Interviewer: Which surface does the nanobody cover on this target, a Myb/SANT-like DNA-binding domain-containing protein from Clupeocephala? Here are the sequences, each numbered sequentially, without an antibody numbering scheme.

Target: MADGSGSACGEVIFKWSRSAIEAFIKARIEKERLFTGEKNSALSAWKTILLELGLADKVTPQQARKKWDNLKKKYKELKCPPSGSGTDNGEATAATWPWFSLMDEALGN

Starting nanobody: QVQLQESGGGLVEAGGSLRLSCLGSGLISRMEAVGWFRQAPGKEREFVASILMSSGSTNYADSVKGRFTISRDNAKNTVYLQMSSLKPEDTAVYYCAGLTRSADLVWGQGTQVTVSS

Structure prediction before any mutation:
């Protein structure tokens, strides 16, 4: 469970709605140039994104990075599925996952 | 650590304007970003506006877009929130927050804005 409440000891729990995830992906795309690879650039970039989304007091930079990594992993699985990993069990596909187009814009080749 | 101090709050009639100021004890231009947040009685604190200190790029909550403007004056070491077309729903304590280059989030003490109908 994400704990974005630093001073209020769990009184506010942030839940990732569809619109929040969409805004998060768009902000990450818009701030791509802040992820330079220099020391602490990613931490600073995530905090900037969180401040602009109004989430700075609810979501930590580590939680934001994890959310982004999970979105990247899902996108890569849907774009190039491993052999034998079809949709037999009702899993999402590139056509059904709501954020596939945005993630393709961010990572596509 | 930089300390932030808000000023400019007060009582204003609906449709009126106020300008809030956020003054830093150290150079606010060396922060990564500065934002304004507000908290109405019984509600969670919510984002209002932000500015990236390096580029001047701004962002606004939908509820204030077109009515509020965030700006900076580096010579006066101040970030402003110009509020116009104020509504009773804008009544809140307004906080400025700064993101330092060490990735710490620093908050001011808040300034009360009350919009009467």
């Amino acid at each position: 469970m994400a704990d974005g409440s630093g001073s209020a000891c769990g009184e506010v729990i942030f839940k990732w709605s569809r619109s929040a995830i969409e805004a998060f992906i768009k902000a990450r795309i818009e701030k791509e140039r802040l992820f330079t690879g220099e020391k602490n650039s990613a931490l600073s970039a995530w905090k900037t994104i969180l401040l602009e989304l109004g989430l700075a007091d609810k979501v930590t930079p580590q939680q934001a990075r994890k959310k982004w990594d999970n979105l990247k992993k899902k996108y890569k699985e849907l774009k190039c599925p491993p052999s034998g990993s079809g949709t037999d069990n009702g899993e999402a596909t590139a056509a059904t996952w709501p954020w596939f187009s945005l993630m393709d814009e961010a990572l596509g080749n | 650590q930089v300390q932030l101090q808000e000023s400019g709050g007060g009582l204003v009639e609906a449709g009126g304007s106020l300008r809030l100021s956020c003054l830093g004890s150290g150079l606010i231009s060396r922060m990564e970003a500065v934002g304004w947040f507000r908290q109405a009685p019984g509600k969670e604190r919510e984002f209002v506006a932000s500015i990236l200190m390096s580029s001047g790029s701004t962002n606004y909550a939908d509820s204030v877009k077109g009515r509020f403007t965030i700006s900076r004056d580096n010579a006066k070491n101040t970030v402003y929130l110009q509020m116009s077309s104020l509504k009773p729903e804008d009544t809140a304590v307004y906080y400025c927050a700064g993101l330092t280059r060490s990735a710490d989030l620093v908050w001011g003490q808040g300034t009360q804005v009350t919009v009467s109908s």

Designer: It is a mostly helical patch of the target, including Leu34, Ser44, Lys47, Thr48, Leu51, Glu52 and Pro61, with Ala56 and Asp57 in a loop. All structures and verdicts on binding here are computed, and none rests on an experiment.

Interviewer: The first mutant is L52I/L99R, in CDR2 and CDR3. What do the two leucines touch?

Designer: That is unknown, because the starting design has no reliable placement on the target. The pair is expected to hurt. The mutant has none either, so no contacts explain the result.

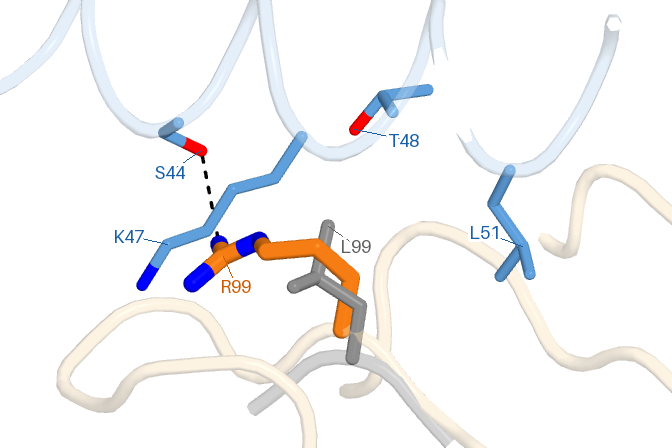
L99R is shown near target Ser44, Lys47, Thr48 and Leu51, with the old side chain gray, the new one orange and target residues blue. Here and below, any dashes link polar atoms that lie close in one sampled model; only those that persist from model to model count as bonds in the text.

Interviewer: What about V34L/A103E, in CDR1 and CDR3 of the starting design?

Designer: Again the old residues have no known contacts. This mutant is less likely to bind, by the model, and its position stays uncertain. We keep the starting design.

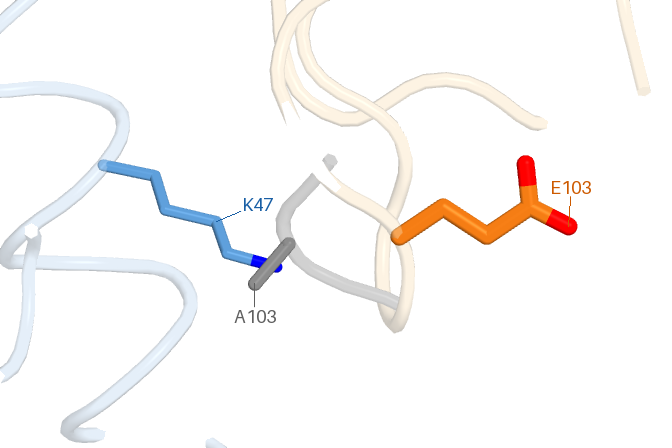
A103E is shown near target Lys47, with the old binder laid onto the new pose.

Interviewer: And L99Y/A103S, both in CDR3, where the old contacts are equally unknown?

Designer: These replacements are expected to help, and the mutant becomes the best design so far. It settles into a defined position. Binder Tyr99 lies against target Lys47, Ala56 and Pro61 and hydrogen-bonds to the Ala56 backbone, while binder Ser103 hydrogen-bonds to Lys47. Tyrosine's broad ring and hydroxyl plausibly suit this partly nonpolar surface, though the two replacements share the credit.

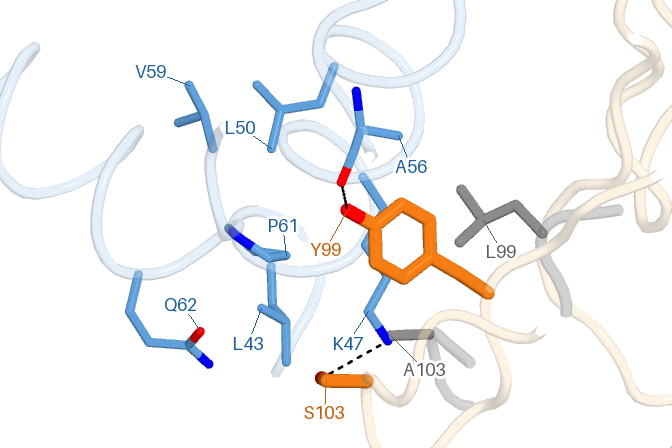
L99Y/A103S is shown with target residues including Lys47, Ala56 and Pro61.

Interviewer: How does E32D in CDR1 fare?

Designer: Binder Glu32 hydrogen-bonds to target Ser44 and rests against Lys47, forming a salt bridge with it. Shortening it makes the design far more likely to bind, by the model, so Asp32 is carried forward. It keeps the packing and salt bridge with Lys47. Binder Leu52 shifts from target Thr48 to Ser44, and binder Trp107 leaves target Asp57. Perhaps the shorter acid holds the same charge pair with less flexibility and seats the nanobody better.

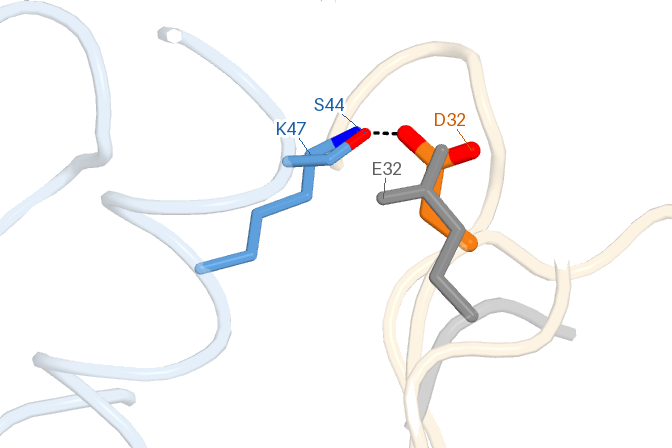
E32D is shown with target Ser44 and Lys47.

Interviewer: What happens with Y99M/S103D?

Designer: Binder Tyr99 now touches target Lys47, Leu51, Ala56 and Pro61, with its hydrogen bond to the Ala56 backbone, and Ser103 bonds to Lys47. Replacing them is expected to hurt, so both stay. Met99 reaches only Lys47 and Ala56. Binder Asp103 makes a salt bridge with Lys47 and touches Pro61, and new contacts form with target Thr48 and Glu52. Those gains may not repay the loss of the ring, but the two effects cannot be separated.

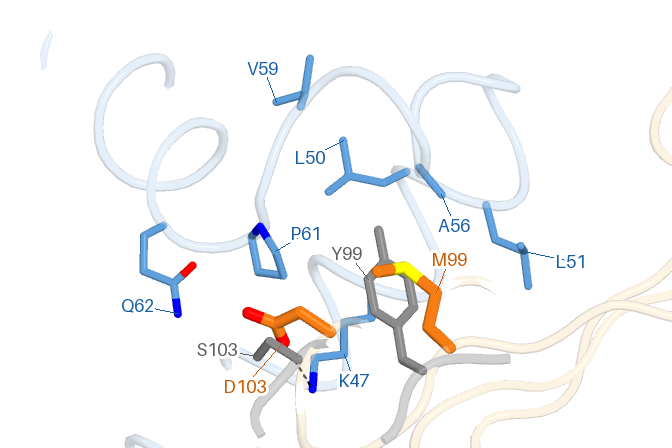
Y99M/S103D is shown with target residues including Lys47, Leu51, Ala56 and Pro61.

Interviewer: Take T58I/S103R.

Designer: Binder Thr58, in CDR2, has no lasting contact with the target, and Ser103 has its bond to Lys47. By the model, the mutant is much less likely to bind, and we drop it. It no longer has a dependable placement. Arginine would put a bulky positive group beside the target's lysine, a plausible problem, although Ile58 could contribute.

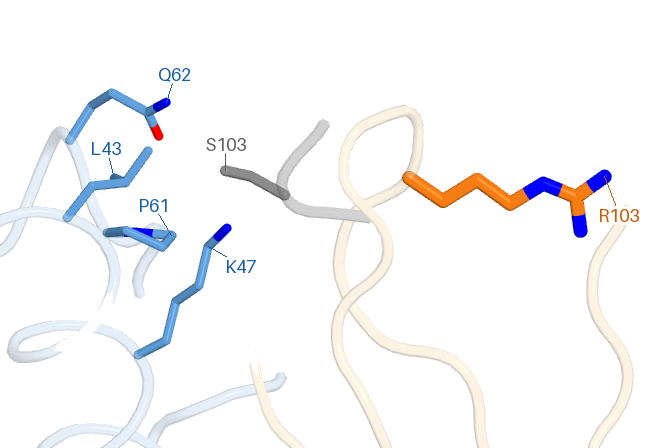
S103R is shown near target Leu43, Lys47, Pro61 and Gln62, with the mutant laid onto the earlier design's pose.

Interviewer: What does G35H/R101W do?

Designer: Binder Gly35, in CDR1, only grazes target Leu51, and Arg101, in CDR3, only grazes Lys47. The pair is expected to hurt badly and is left behind. The model cannot place this mutant with confidence. A histidine may not fit where there was no side chain, or tryptophan may disturb CDR3.

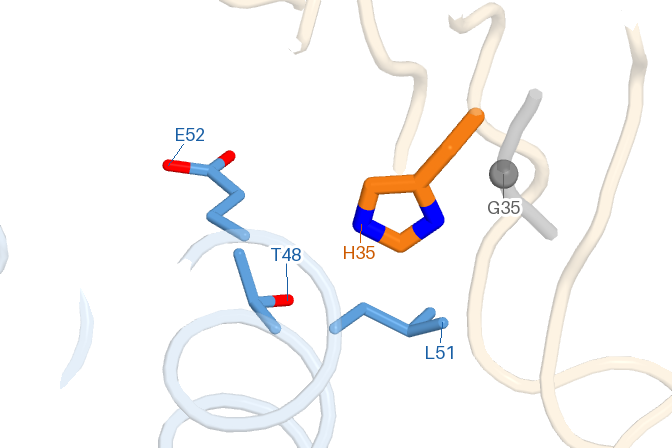
G35H is shown with target Thr48, Leu51 and Glu52.

Interviewer: And L105I alone, in CDR3?

Designer: Binder Leu105 sits against target Ala56 and Asp57. The predicted chance of binding falls sharply, so leucine stays. Ile105 keeps Ala56 but loses Asp57. Branching nearer the backbone may alter its fit against the loop in this design, though that is a small difference for so large an effect.

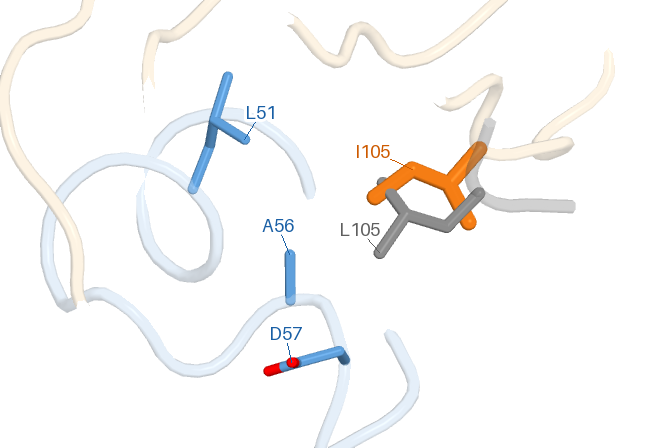
L105I is shown with target Leu51, Ala56 and Asp57.

Interviewer: How about L52D/S103R?

Designer: Binder Leu52 contacts target Leu34 and Ser44, and Ser103 still bonds to Lys47. This mutant is far less likely to bind, by the model, and is discarded. No reliable arrangement emerges. Both mutants with Arg103 behave this way, which fits repulsion from Lys47, but placing a charge against Leu34 could also be costly.

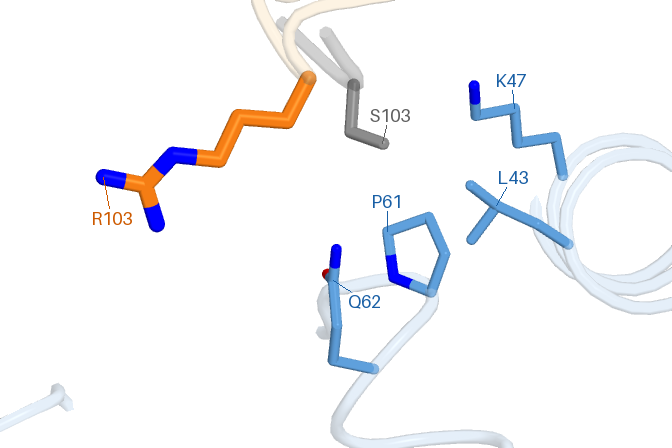
S103R is shown on the earlier design's pose, near target Leu43, Lys47, Pro61 and Gln62.

Interviewer: What if that same leucine, against target Leu34 and Ser44, undergoes L52N alone?

Designer: The predicted chance of binding is about the same, and we keep Leu52. Asn52 hydrogen-bonds to target Ser44 and Thr48. Elsewhere, binder Asp32 touches Ser44, Ala33 touches Lys47, and the Arg101 backbone bonds to Lys47. Polar contacts seem to compensate for the lost packing, so this position need not be hydrophobic.

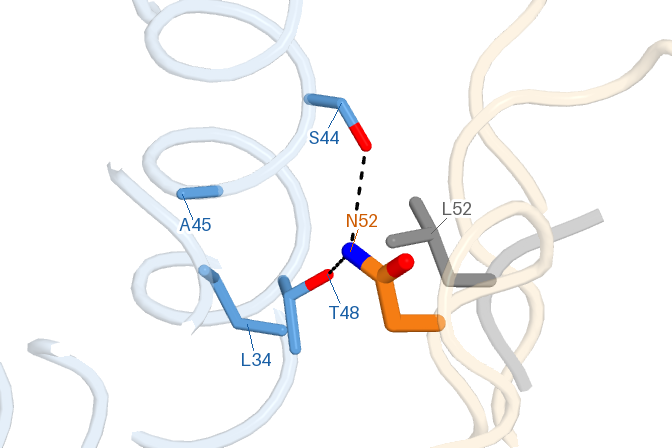
L52N is shown with target Leu34, Ser44, Ala45 and Thr48.

Interviewer: Where does D32L/S50R lead?

Designer: Binder Asp32 has its salt bridge and packing with target Lys47, while Ser50, in CDR2, lightly brushes Thr48 and Leu51. The replacements are expected to hurt greatly, and neither is kept. The mutant's placement becomes uncertain. Leucine cannot make the salt bridge, and arginine may crowd the target's helix, so either could be responsible.

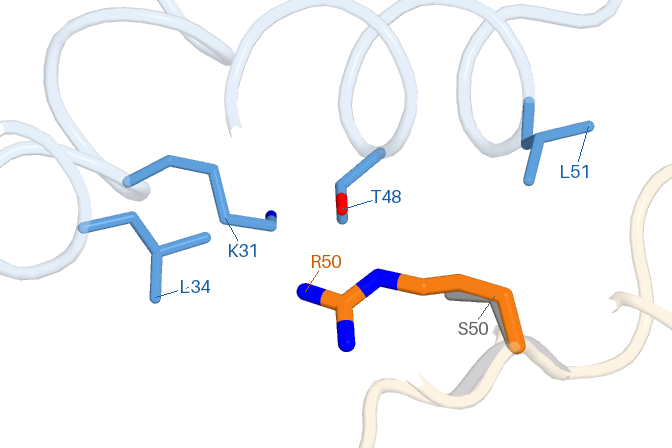
S50R is shown near target Lys31, Leu34, Thr48 and Leu51, with the mutant laid onto the earlier design's pose.

Interviewer: What about S57I in CDR2?

Designer: Binder Ser57 hydrogen-bonds to target Arg33. With isoleucine the design is more likely to bind, by the model, and this is now the best design so far. Ile57 gives up that bond and leans on target Leu34. Covering a nonpolar side chain is probably worth more here than a hydrogen bond that water can also supply.

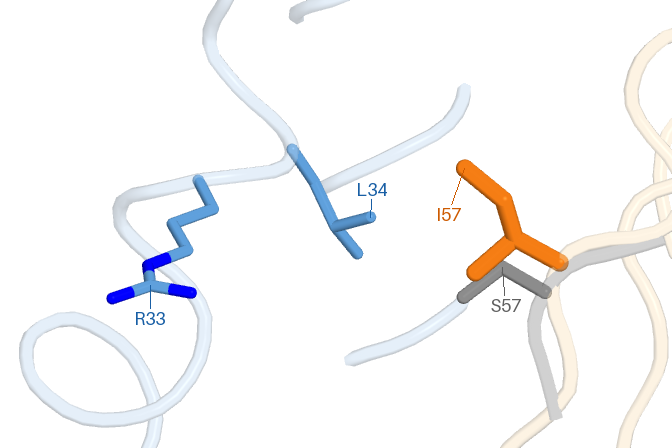
S57I is shown with target Arg33 and Leu34.

Interviewer: D32E/Y99L restores two starting residues. How does that go?

Designer: In this design, binder Asp32 bonds to target Ser44 as well as pairing with Lys47. Tyr99 spans Lys47, Leu51, Ala56 and Pro61 and bonds to the Ala56 backbone. Going back is expected to hurt a great deal, so we keep both. Glu32 retains the salt bridge but not the Ser44 bond, and Leu99 touches only Lys47. Binder Phe47 loses target Leu51, and the binder's Thr100 backbone loses its bond to Lys47, although contacts appear with target Thr48 and Glu52. Aspartate has already outdone glutamate on its own, and the leucine's smaller reach probably adds to the loss.

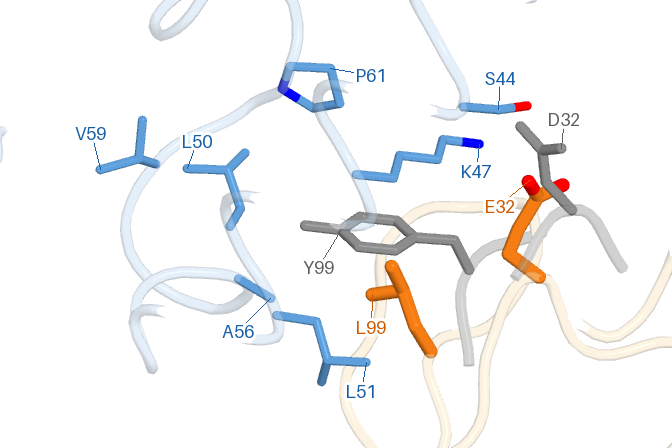
D32E/Y99L is shown with target residues including Ser44, Lys47, Leu51, Ala56 and Pro61.

Interviewer: What does L105I do with Ile57 in place?

Designer: Binder Leu105 again rests on target Ala56 and Asp57. This time the replacement is expected to make little difference, and it is not adopted. Ile105 holds both contacts, which may be why it is tolerated here. The same replacement can behave differently when another part of the binder changes.

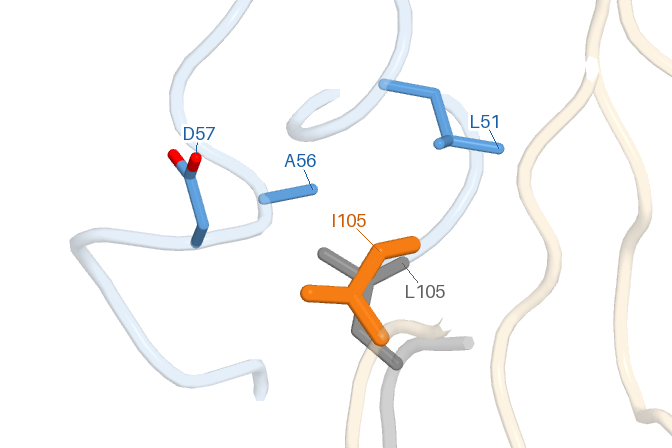
L105I in the Ile57 design is shown with target Leu51, Ala56 and Asp57.

Interviewer: And S54G in CDR2?

Designer: Binder Ser54 makes no persistent contact with the target. By the model, the mutant is about as likely to bind, so serine stays. Glycine makes no lasting contact either, consistent with a position outside the interface.

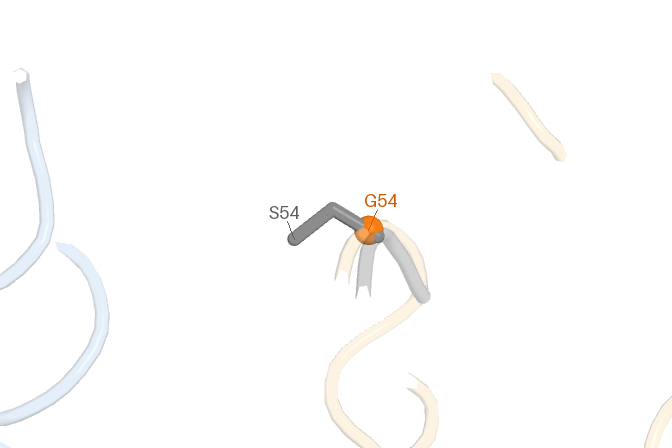
S54G is shown with no target residue close enough to be drawn.

Interviewer: What comes of M31V/L105I?

Designer: Binder Met31, in CDR1, has no stable target contact, and Leu105 lies on Ala56 and Asp57. Together the replacements are expected to help, and both are kept. Val31 also makes no stable contact, while Ile105 preserves the leucine's partners. Since L105I alone is neutral in this design, the gain seems to need Val31, alone or in combination. The contacts do not explain it.

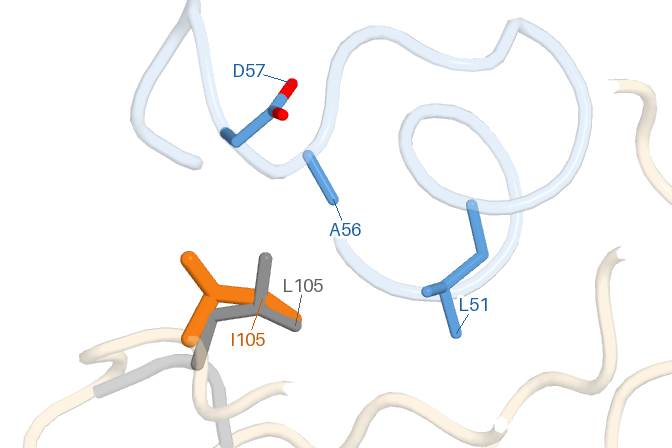
L105I, from M31V/L105I, is shown with target Leu51, Ala56 and Asp57.

Interviewer: Which design is best overall?

Designer: That one, carrying M31V/E32D/S57I/L99Y/A103S/L105I. By the model, it is far more likely to bind than the start, and its interface is predicted with confidence.

Final nanobody: QVQLQESGGGLVEAGGSLRLSCLGSGLISRVDAVGWFRQAPGKEREFVASILMSSGITNYADSVKGRFTISRDNAKNTVYLQMSSLKPEDTAVYYCAGYTRSSDIVWGQGTQVTVSS

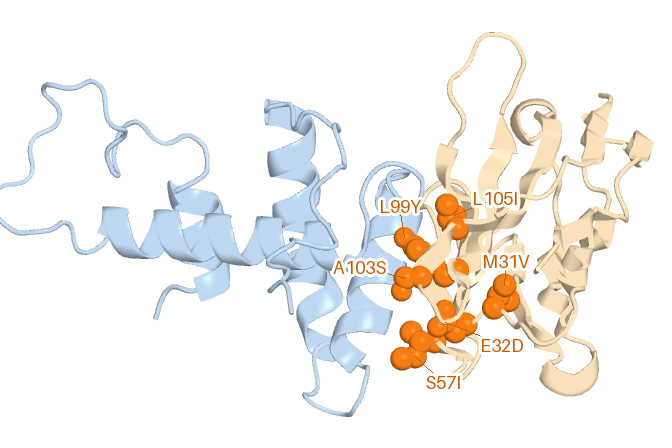
The whole final complex is shown with the target pale blue, the binder pale orange and side chains that differ from the start as orange spheres.

Interviewer: So what does this target want from a binder?

Designer: The predictions favor an interface built around target Lys47, met by a short acid at binder position 32, the backbone of Thr100 and a tyrosine at 99 that also covers target Leu51, Ala56 and Pro61. A small serine suits binder position 103, ending up against Pro61.

Around that center, they favor nonpolar cover: binder Ile57 on target Leu34, framework Phe37 and Phe47 on target Leu51, and leucine or, depending on context, isoleucine at 105 against target Ala56 and Asp57. Binder Asn59 adds a hydrogen bond to target Glu52, and binder position 52 accepts leucine or asparagine.

The clearest thing to avoid is lengthening the acid at 32. The predictions also disfavor removing its charge, giving up the ring at 99, arginine at 103, and bulky residues at 35, 50 or 101, though each of those warnings comes from paired replacements and is less certain.